Scientist: The target is a MerR family transcriptional regulator from Actinomycetes.

Target sequence: MRMKEMVQRTGVHERLLRYYEQQGLLAPTRLPSGYREYSDADVEAVRRIRSLLTAGLSTTVIAQVLPCVADDSDRLVPTCPDLVRRLQGERQRMTQEIEALQASRAMLDTVLNAAPSALASEHLQGV

Starting minibinder: NLPSEEELLEKFLKKYASFMEDMIEEQGEEVSQEEFDLNSFLLARDFANRHREALAELRAAEAQ

The predicted pose of the binder on its target:
């Protein structure tokens, strides 16, 4: 399939499909005309890339771990210790970010709790 | 010959801005607004994550 159908099938913008190719995550066949020819395997590869991006991995990390992802799954299935270790590291990093955001929200709660009750109620209703 | 942290951030911001301009300007295939927003979000997060990884490497190299 050509780029137009690939975008329609994946919902991934053409610029991003070229970006994934540049990062070594896709390798579509080139026609004699120079146009890309995508396969159904390329559609599945994009789904896999999208799932790993959604999990918070960068394209750099994804390029390192793609051989460890199950080849017949519609979802991420880690198949080697390196992928599991990377996902655990990313999970820990996300946990630290959540804790930082929770601390920031607690600071705002302290400021809002010091506000007069009538003002705080009026502000919430006036949003 | 290591870049400064500011030079590293500017490099990633410039690349990100260039990609966003290309996505907006290119006569590519139509995607829905929801798909475009998802694409834009994932792109922004990828660049932020790659910057964070590069920053960690810079700080490790400076510590040597």
């Amino acid at each position: 399939m050509r780029m137009k159908e690939m975008v329609q099938r994946t919902g991934v913008h053409e610029r991003l499909l070229r970006y994934y190719e540049q990062q070594g995550l896709l390798a579509p066949t080139r026609l004699p005309s120079g146009y890309r020819e995508y396969s159904d395997a390329d559609v599945e590869a994009v789904r896999r890339i999208r799932s790993l991006l959604t999990a918070g991995l960068s394209t750099t990390v994804i390029a390192q771990v793609l051989p460890c992802v199950a080849d017949d799954s519609d979802r991420l299935v880690p198949t080697c210790p390196d992928l599991v270790r990377r996902l655990q590291g990313e999970r820990q990093r996300m946990t630290q970010e959540i804790e930082a955001l929770q601390a920031s929200r607690a600071m705002l709660d302290t400021v809002l709790n010091a506000a007069p009750s009538a003002l705080a109620s009026e502000h919430l209703q006036g949003v | 010959n290591l870049p400064s942290e500011e030079e590293l951030l500017e490099k990633f911001l410039k690349k990100y801005a260039s990609f966003m301009e290309d996505m907006i300007e290119e006569q590519g295939e139509e995607v829905s607004q929801e798909e475009f927003d998802l694409n834009s979000f994932l792109l922004a997060r990828d660049f932020a994550n790659r910057h964070r990884e590069a920053l960690a490497e810079l700080r490790a190299a400076e510590a040597q």

Colleague: All structures and shifts in binding here are computed predictions, with no measurement to confirm them.

Scientist: Rate the binder change p.Glu29Ile as positive, negative or null for affinity.

Colleague: Strongly negative, by prediction. Binder Glu29 sits in a loop with no steady target contact, yet with isoleucine the binder cannot be placed reliably on the target. A charged side chain becomes a branched hydrocarbon, but the contacts do not explain the drop.

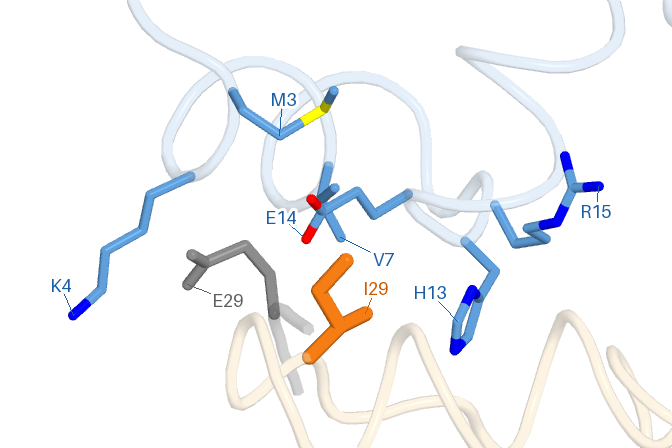
p.Glu29Ile laid onto the earlier pose, with the old side chain gray, the new one orange and target residues, including Val7, His13 and Glu14, blue. In every panel, a dashed line is a polar contact in that particular model; the text follows the consensus of the predictions, so the two can differ.

Scientist: I'm deciding whether to order p.Glu29Gln. Does it bind better or worse than the starting design?

Colleague: Worse; predicted binding drops sharply. Glutamine keeps the size and polarity of glutamate and removes its charge, yet the binding arrangement again becomes uncertain. There is no steady Glu29 contact whose loss would account for that.

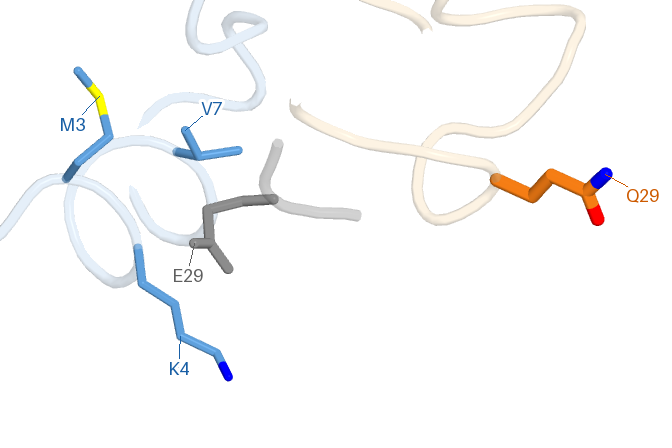
p.Glu29Gln overlaid on the earlier pose, with target Met3, Lys4 and Val7.

Scientist: A labmate and I are debating p.Phe19Asp with p.Asp46Trp. What is your view?

Colleague: It is predicted to bind far more poorly. Binder Phe19, in the first helix, rests against target Arg15 and Tyr19. Binder Asp46, in the second, hydrogen-bonds to target Tyr19 and Thr59. The variant has no convincing fit. Lost aromatic packing or a bulky ring in a polar site could each be responsible.

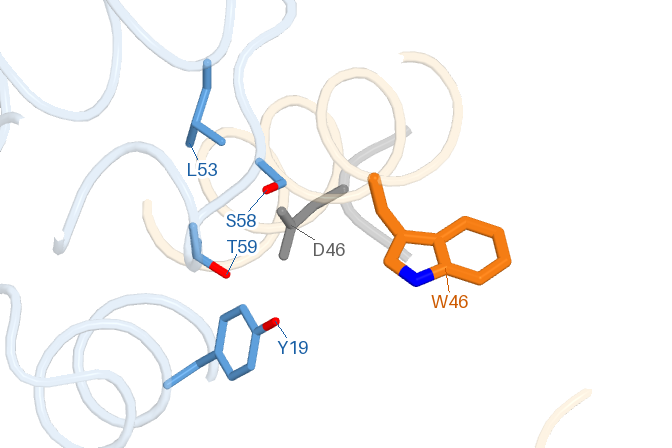
p.Asp46Trp overlaid on the earlier pose, with target Tyr19, Leu53, Ser58 and Thr59.

Scientist: Tell me whether p.Glu29His improves affinity.

Colleague: Yes, predicted affinity improves, and this becomes the working design. Neither glutamate nor histidine holds a steady target contact from this loop, so the contacts offer no reason. Removing the negative charge is not explanation enough, since isoleucine and glutamine do that too.

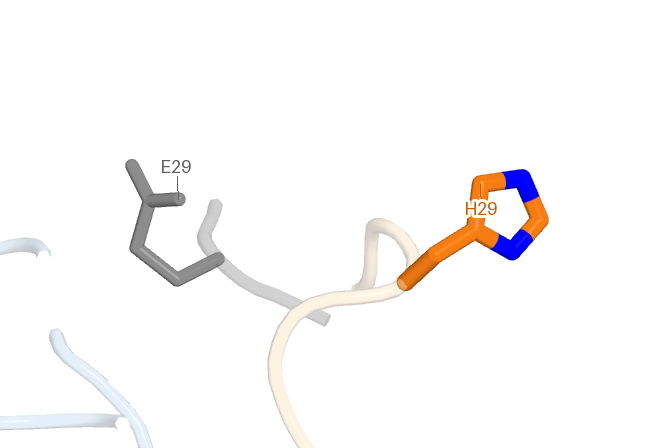
p.Glu29His with the old binder laid onto the new pose and no target residue close enough to draw.

Scientist: Is the variant with p.Arg45Ser and p.Arg52Glu predicted to bind more strongly?

Colleague: No, it appears far weaker, with no dependable placement. In the second helix, binder Arg45 hydrogen-bonds to the backbone of target Leu53 and Thr54, while binder Arg52 forms a salt bridge with target Glu90 and lies against the like-charged Arg93. Serine is probably too short for those bonds, and glutamate could repel Glu90, but the two effects cannot be separated.

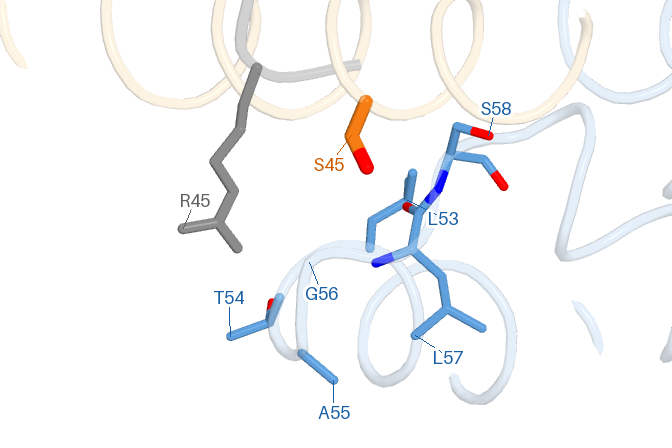
p.Arg45Ser overlaid on the earlier pose, with target Leu53 through Ser58.

Scientist: How would you rate p.Asp22Tyr with p.Phe36Gln: positive, negative or null?

Colleague: Negative, with a large predicted loss. Binder Asp22, in the first helix, pairs its charge with target Arg15, and binder Phe36, in the second, leans on target His13. The variant settles into no clear arrangement. Tyrosine cannot make the salt bridge and glutamine lacks the aromatic face, so either may contribute.

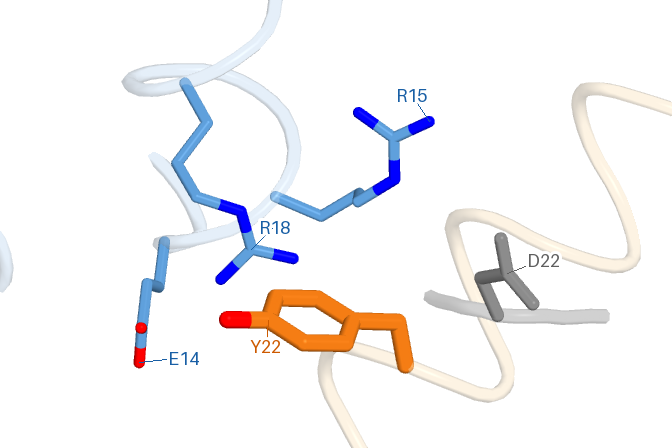
p.Asp22Tyr overlaid on the earlier pose, with target Glu14, Arg15 and Arg18.

Scientist: If I order p.Lys15Glu, should I expect better or worse binding than the working design?

Colleague: Better; modelled binding improves, and Glu15 joins His29 in the working design. This first-helix position has no lasting target contact before or after. Reversing its charge might suit a target site bearing Arg15 and Arg18, but that is only an inference about longer-range attraction.

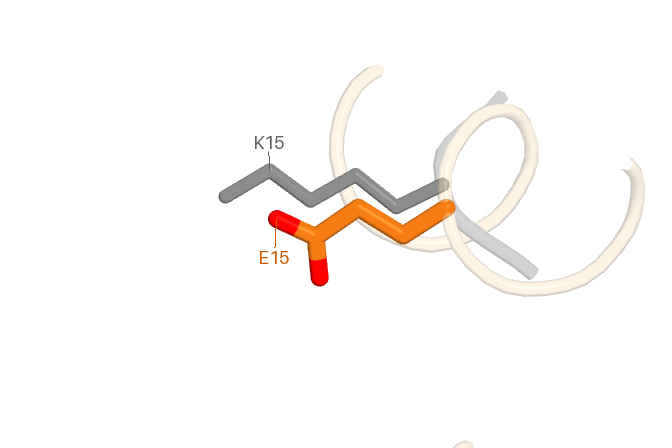
p.Lys15Glu, with no target residue near enough to be shown.

Scientist: My labmate wonders how p.Asn39Tyr compares. What is your opinion?

Colleague: It is expected to bind much more poorly. From the second helix, binder Asn39 hydrogen-bonds to the target's Gly11 backbone, His13 and Arg50, and nestles against His13 and Leu16. With tyrosine, no trustworthy complex emerges. A long ring probably cannot fit where a compact amide reaches these partners.

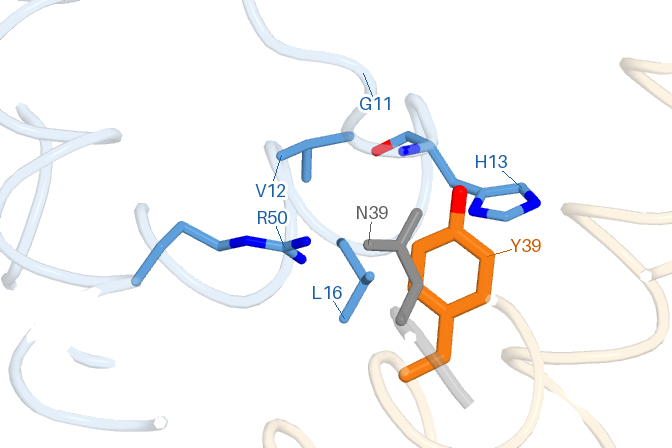
p.Asn39Tyr overlaid on the earlier pose, with target Gly11, His13, Leu16 and Arg50.

Scientist: Does p.Met23Trp improve affinity?

Colleague: No, computed affinity drops steeply. At this first-helix position, tryptophan touches the same target residues as methionine: His13, Arg15 and Leu16. Elsewhere, binder Phe36 loses target His13, and binder Arg52 switches its salt bridge from target Glu90 to Glu97. Binder Glu26 gains a backbone hydrogen bond with target His13 and a salt bridge with Arg15. The rigid ring may shift the binder at a cost those gains do not repay.

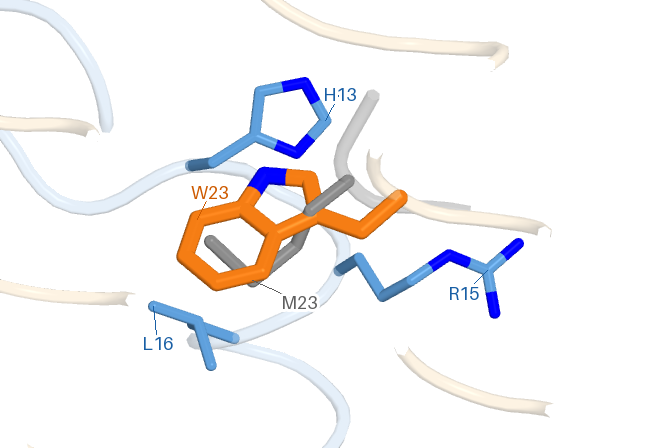
p.Met23Trp with target His13, Arg15 and Leu16.

Scientist: Is p.Leu42Ile predicted to bind more strongly?

Colleague: No, it appears to bind more weakly. Binder Leu42, in the second helix, lies against target Arg50 and Leu53. Isoleucine keeps only Leu53, and binder Asn39 loses its hydrogen bond to target Arg50. The two side chains are the same size but branch differently, which suggests that shape matters here.

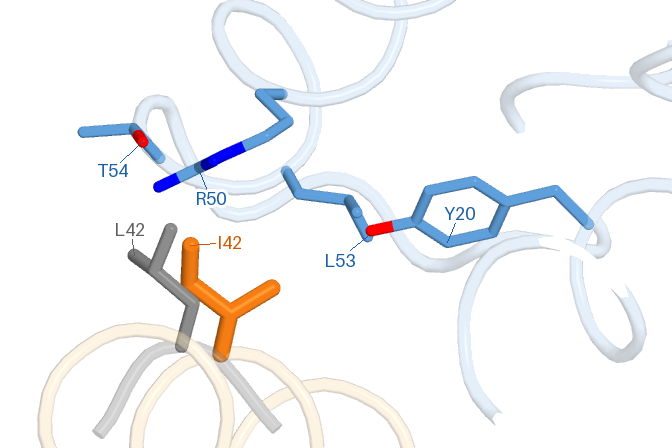
p.Leu42Ile with target Tyr20, Arg50, Leu53 and Thr54.

Scientist: Rate p.Leu42Gln for affinity.

Colleague: Negative, the prediction says. Glutamine trades leucine's packing for a hydrogen bond to target Arg50. Binder Asn39 loses its own bond to that arginine and gains one to the target's His13 backbone. Binder Met23 also parts from target Leu16, and binder Arg45 from the backbone of target Leu53. A polar contact seems a poor substitute for leucine's nonpolar fit.

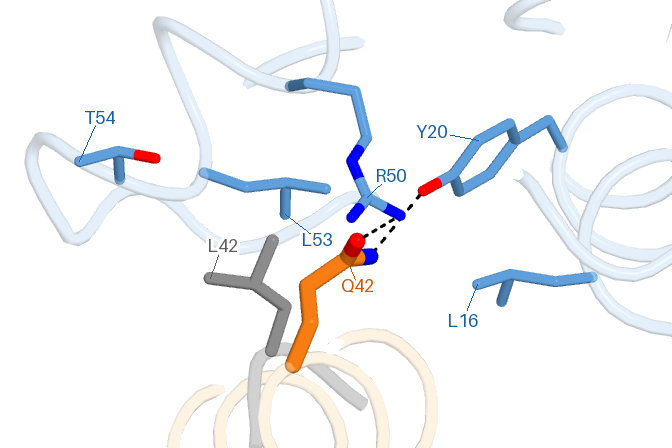
p.Leu42Gln with target Leu16, Tyr20, Arg50, Leu53 and Thr54.

Scientist: I'm weighing an order for p.Asp46Lys. Is it better or worse than the working design?

Colleague: Far worse in predicted binding. Binder Asp46 hydrogen-bonds to target Tyr19 and to both the side chain and backbone of Thr59, while touching Leu53. Lysine leaves the binder without a well-defined position. It is longer, positive and unable to accept hydrogen bonds, so it probably mismatches these hydroxyl and backbone groups.

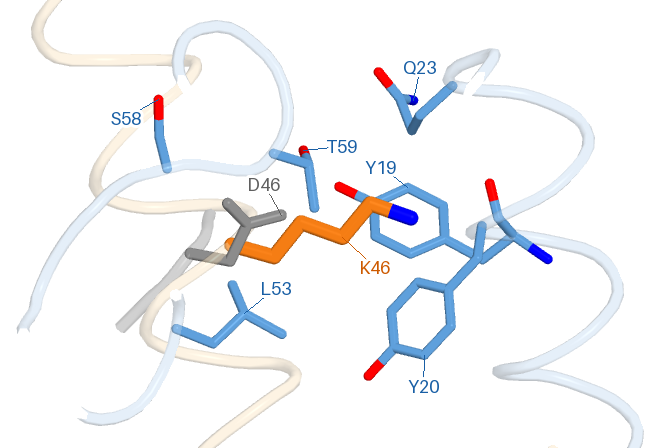
p.Asp46Lys overlaid on the earlier pose, with target residues including Tyr19, Leu53 and Thr59.

Scientist: My labmate also asks about p.Asn39Trp. Where does it stand?

Colleague: It binds far more poorly in the prediction, with no reliable docking. Tryptophan lacks the amide that lets binder Asn39 both donate and accept hydrogen bonds among target Gly11, His13 and Arg50. Together with the tyrosine variant, this suggests little room for a large ring.

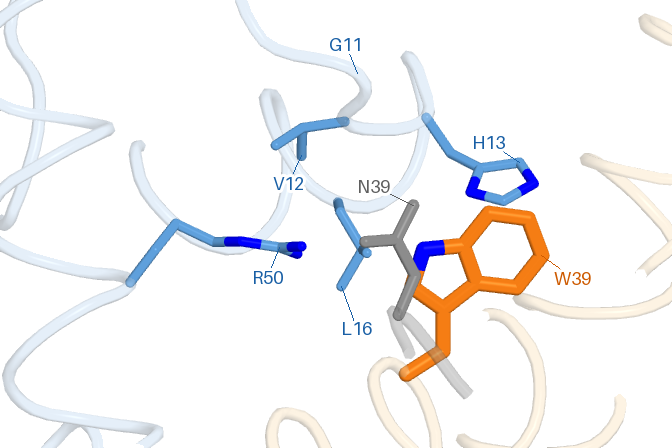
p.Asn39Trp overlaid on the earlier pose, with target Gly11, His13, Leu16 and Arg50.

Scientist: Can you tell me whether p.Asp46Met with p.Glu53Ile improves affinity?

Colleague: Predicted affinity drops. Binder Met46 packs against target Tyr19, Tyr20 and Leu53 but makes none of aspartate's hydrogen bonds. Further along the helix, binder Glu53 bonds to target Ser58, which isoleucine only grazes, although the change also removes a like charge near target Glu90. Binder Leu42 gains target Thr54, while binder Arg45 and Arg52 lose their links to target Leu53 and Glu90, respectively. Added packing apparently fails to offset the polar losses, though neither change is tested alone.

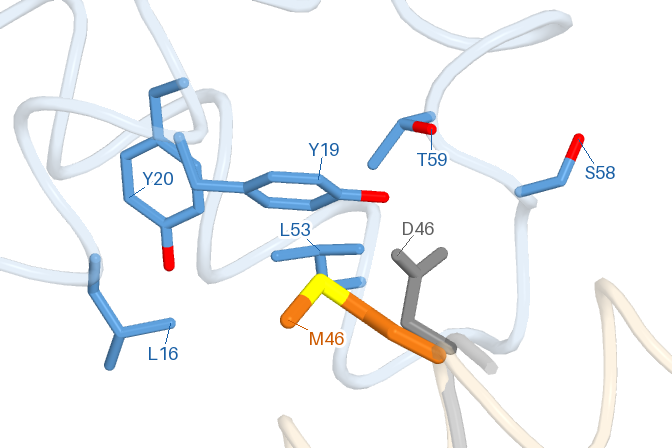
p.Asp46Met with target residues including Tyr19, Tyr20, Leu53 and Thr59.

Scientist: Is p.Phe19Ile with p.Glu30Gly predicted to bind more strongly?

Colleague: Yes, it appears stronger, and both changes enter the working design. Binder Ile19 keeps phenylalanine's packing against target Arg15 and Tyr19 but gives up Leu16. In the loop, binder Glu30 rests on target Val7, which glycine scarcely reaches. Binder Arg52 also loses its salt bridge to target Glu90. These losses do not explain a gain. A smaller hydrophobic side chain or a more flexible loop might help, but neither change can take the credit alone.

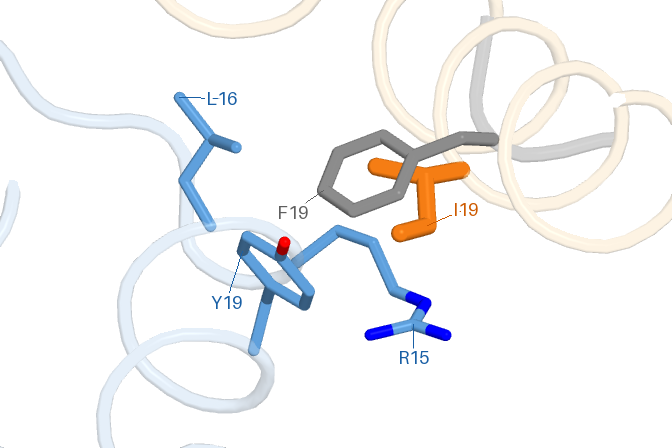
p.Phe19Ile with target Arg15, Leu16 and Tyr19.

Scientist: Is p.Asp46Gln with p.Arg50Gln positive, negative or null?

Colleague: Negative for modelled affinity. Binder Gln46 keeps the hydrogen bond to target Tyr19 and packs against Tyr19, Leu53, Ser58 and Thr59, but loses aspartate's bonds to Thr59. One helical turn on, binder position 50 swaps its bond to target Tyr19 for bonds to Thr59 and Thr60. Binder Leu43 also loses touch with target Tyr19. The neutral amides seem to build a less favorable network than the charged pair.

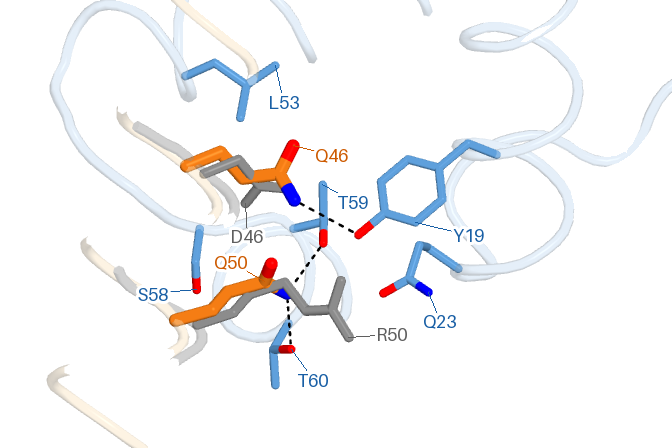
p.Asp46Gln and p.Arg50Gln with target residues including Tyr19, Ser58, Thr59 and Thr60.

Scientist: Suppose I order p.Leu43Arg. Does it bind better or worse?

Colleague: Worse; computed binding falls a long way. Binder Leu43, in the second helix, sits against target Leu16 and Tyr19, and with arginine there is no credible bound arrangement. Burying a long, charged side chain against that largely nonpolar patch is probably costly.

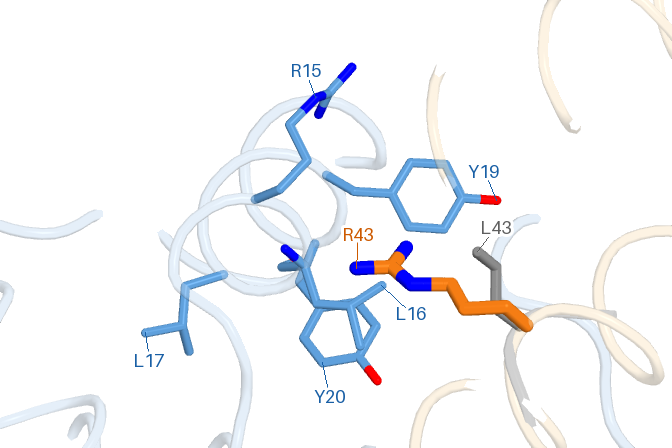
p.Leu43Arg overlaid on the earlier pose, with target residues including Arg15, Leu16 and Tyr19.

Scientist: What should I tell my labmate about p.Phe36Ser with p.Arg45Ile?

Colleague: Expect much weaker binding, with the binder's placement unresolved. Serine lacks the ring that binder Phe36 sets against target His13, and isoleucine's side chain cannot bond to the backbone of target Leu53 and Thr54 as binder Arg45 does. Both positions change only in paired variants, so their separate importance is uncertain.

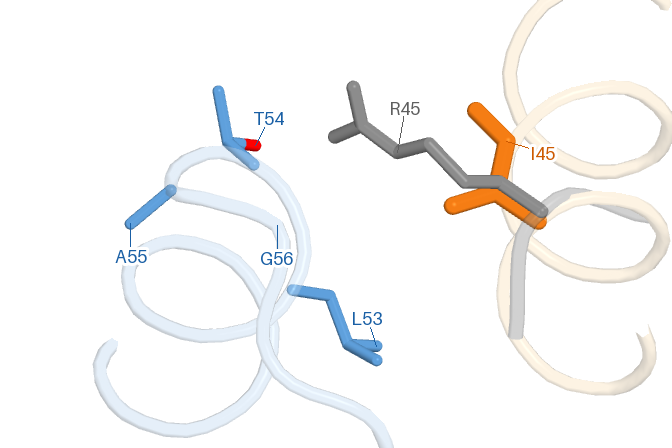
p.Arg45Ile overlaid on the earlier pose, with target Leu53, Thr54, Ala55 and Gly56.

Scientist: Tell me whether p.His29Arg with p.Arg50Phe improves affinity.

Colleague: No, predicted affinity drops greatly, and the complex is poorly defined. Binder His29 only brushes target Val7, while binder Arg50 gives target Tyr19 a hydrogen bond that phenylalanine cannot supply. That loss may matter, but position 29 is sensitive in its own right, so either change could be responsible.

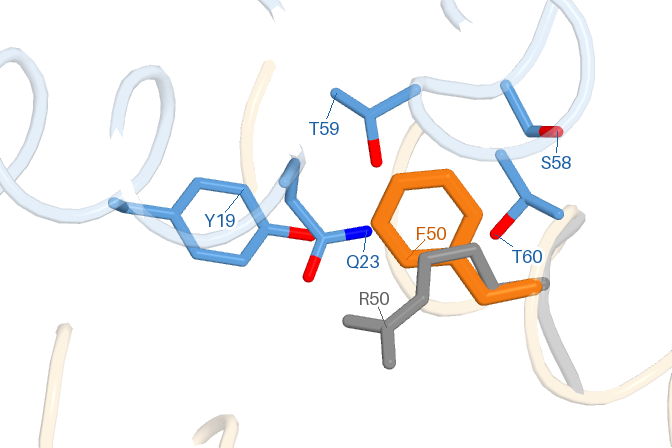
p.Arg50Phe overlaid on the earlier pose, with target residues including Tyr19, Gln23 and Thr59.

Scientist: Which design ranks best overall?

Colleague: The one carrying p.Lys15Glu, p.Phe19Ile, p.Glu29His and p.Glu30Gly. It is predicted to bind far better than the start, with a confidently modelled interface.

Its sequence is: NLPSEEELLEKFLKEYASIMEDMIEEQGHGVSQEEFDLNSFLLARDFANRHREALAELRAAEAQ

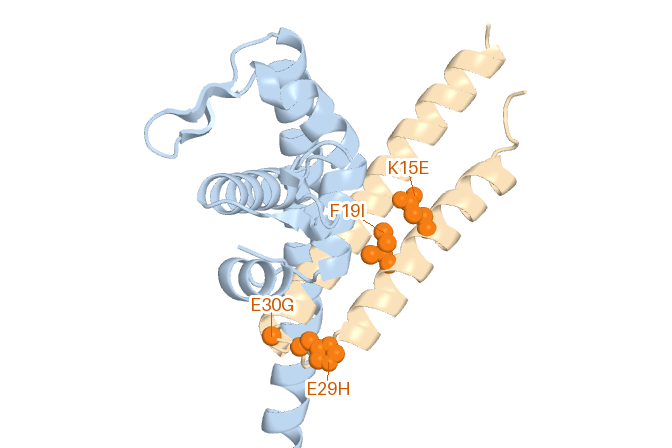
The whole final complex, with the target pale blue, the binder pale orange and side chains that differ from the start as orange spheres.

Scientist: What does this target want from a binder?

Colleague: The predictions favor compact polar side chains at two points on the binder's second helix: Asn39 for target Gly11, His13 and Arg50, and Asp46 for target Tyr19 and Thr59. Around them they favor well-fitted nonpolar groups, with binder Leu42 against target Arg50 and Leu53, and binder Ile19, Met23 and Leu43 covering the patch formed by target His13, Arg15, Leu16 and Tyr19.

Paired changes give less direct support for keeping binder Asp22 opposite target Arg15, Phe36 against target His13, Arg45 along the target backbone, Arg50 at target Tyr19 and Glu53 at target Ser58. Binder Glu15 and His29, and Gly30 in company with Ile19, are favored for reasons the contacts leave open.

The predictions disfavor large rings at binder positions 23 and 39, positive charge at 43 and 46, isoleucine or glutamine at 29 and 42, and combinations that give up the hydrogen bonds between binder Asp46 and target Thr59.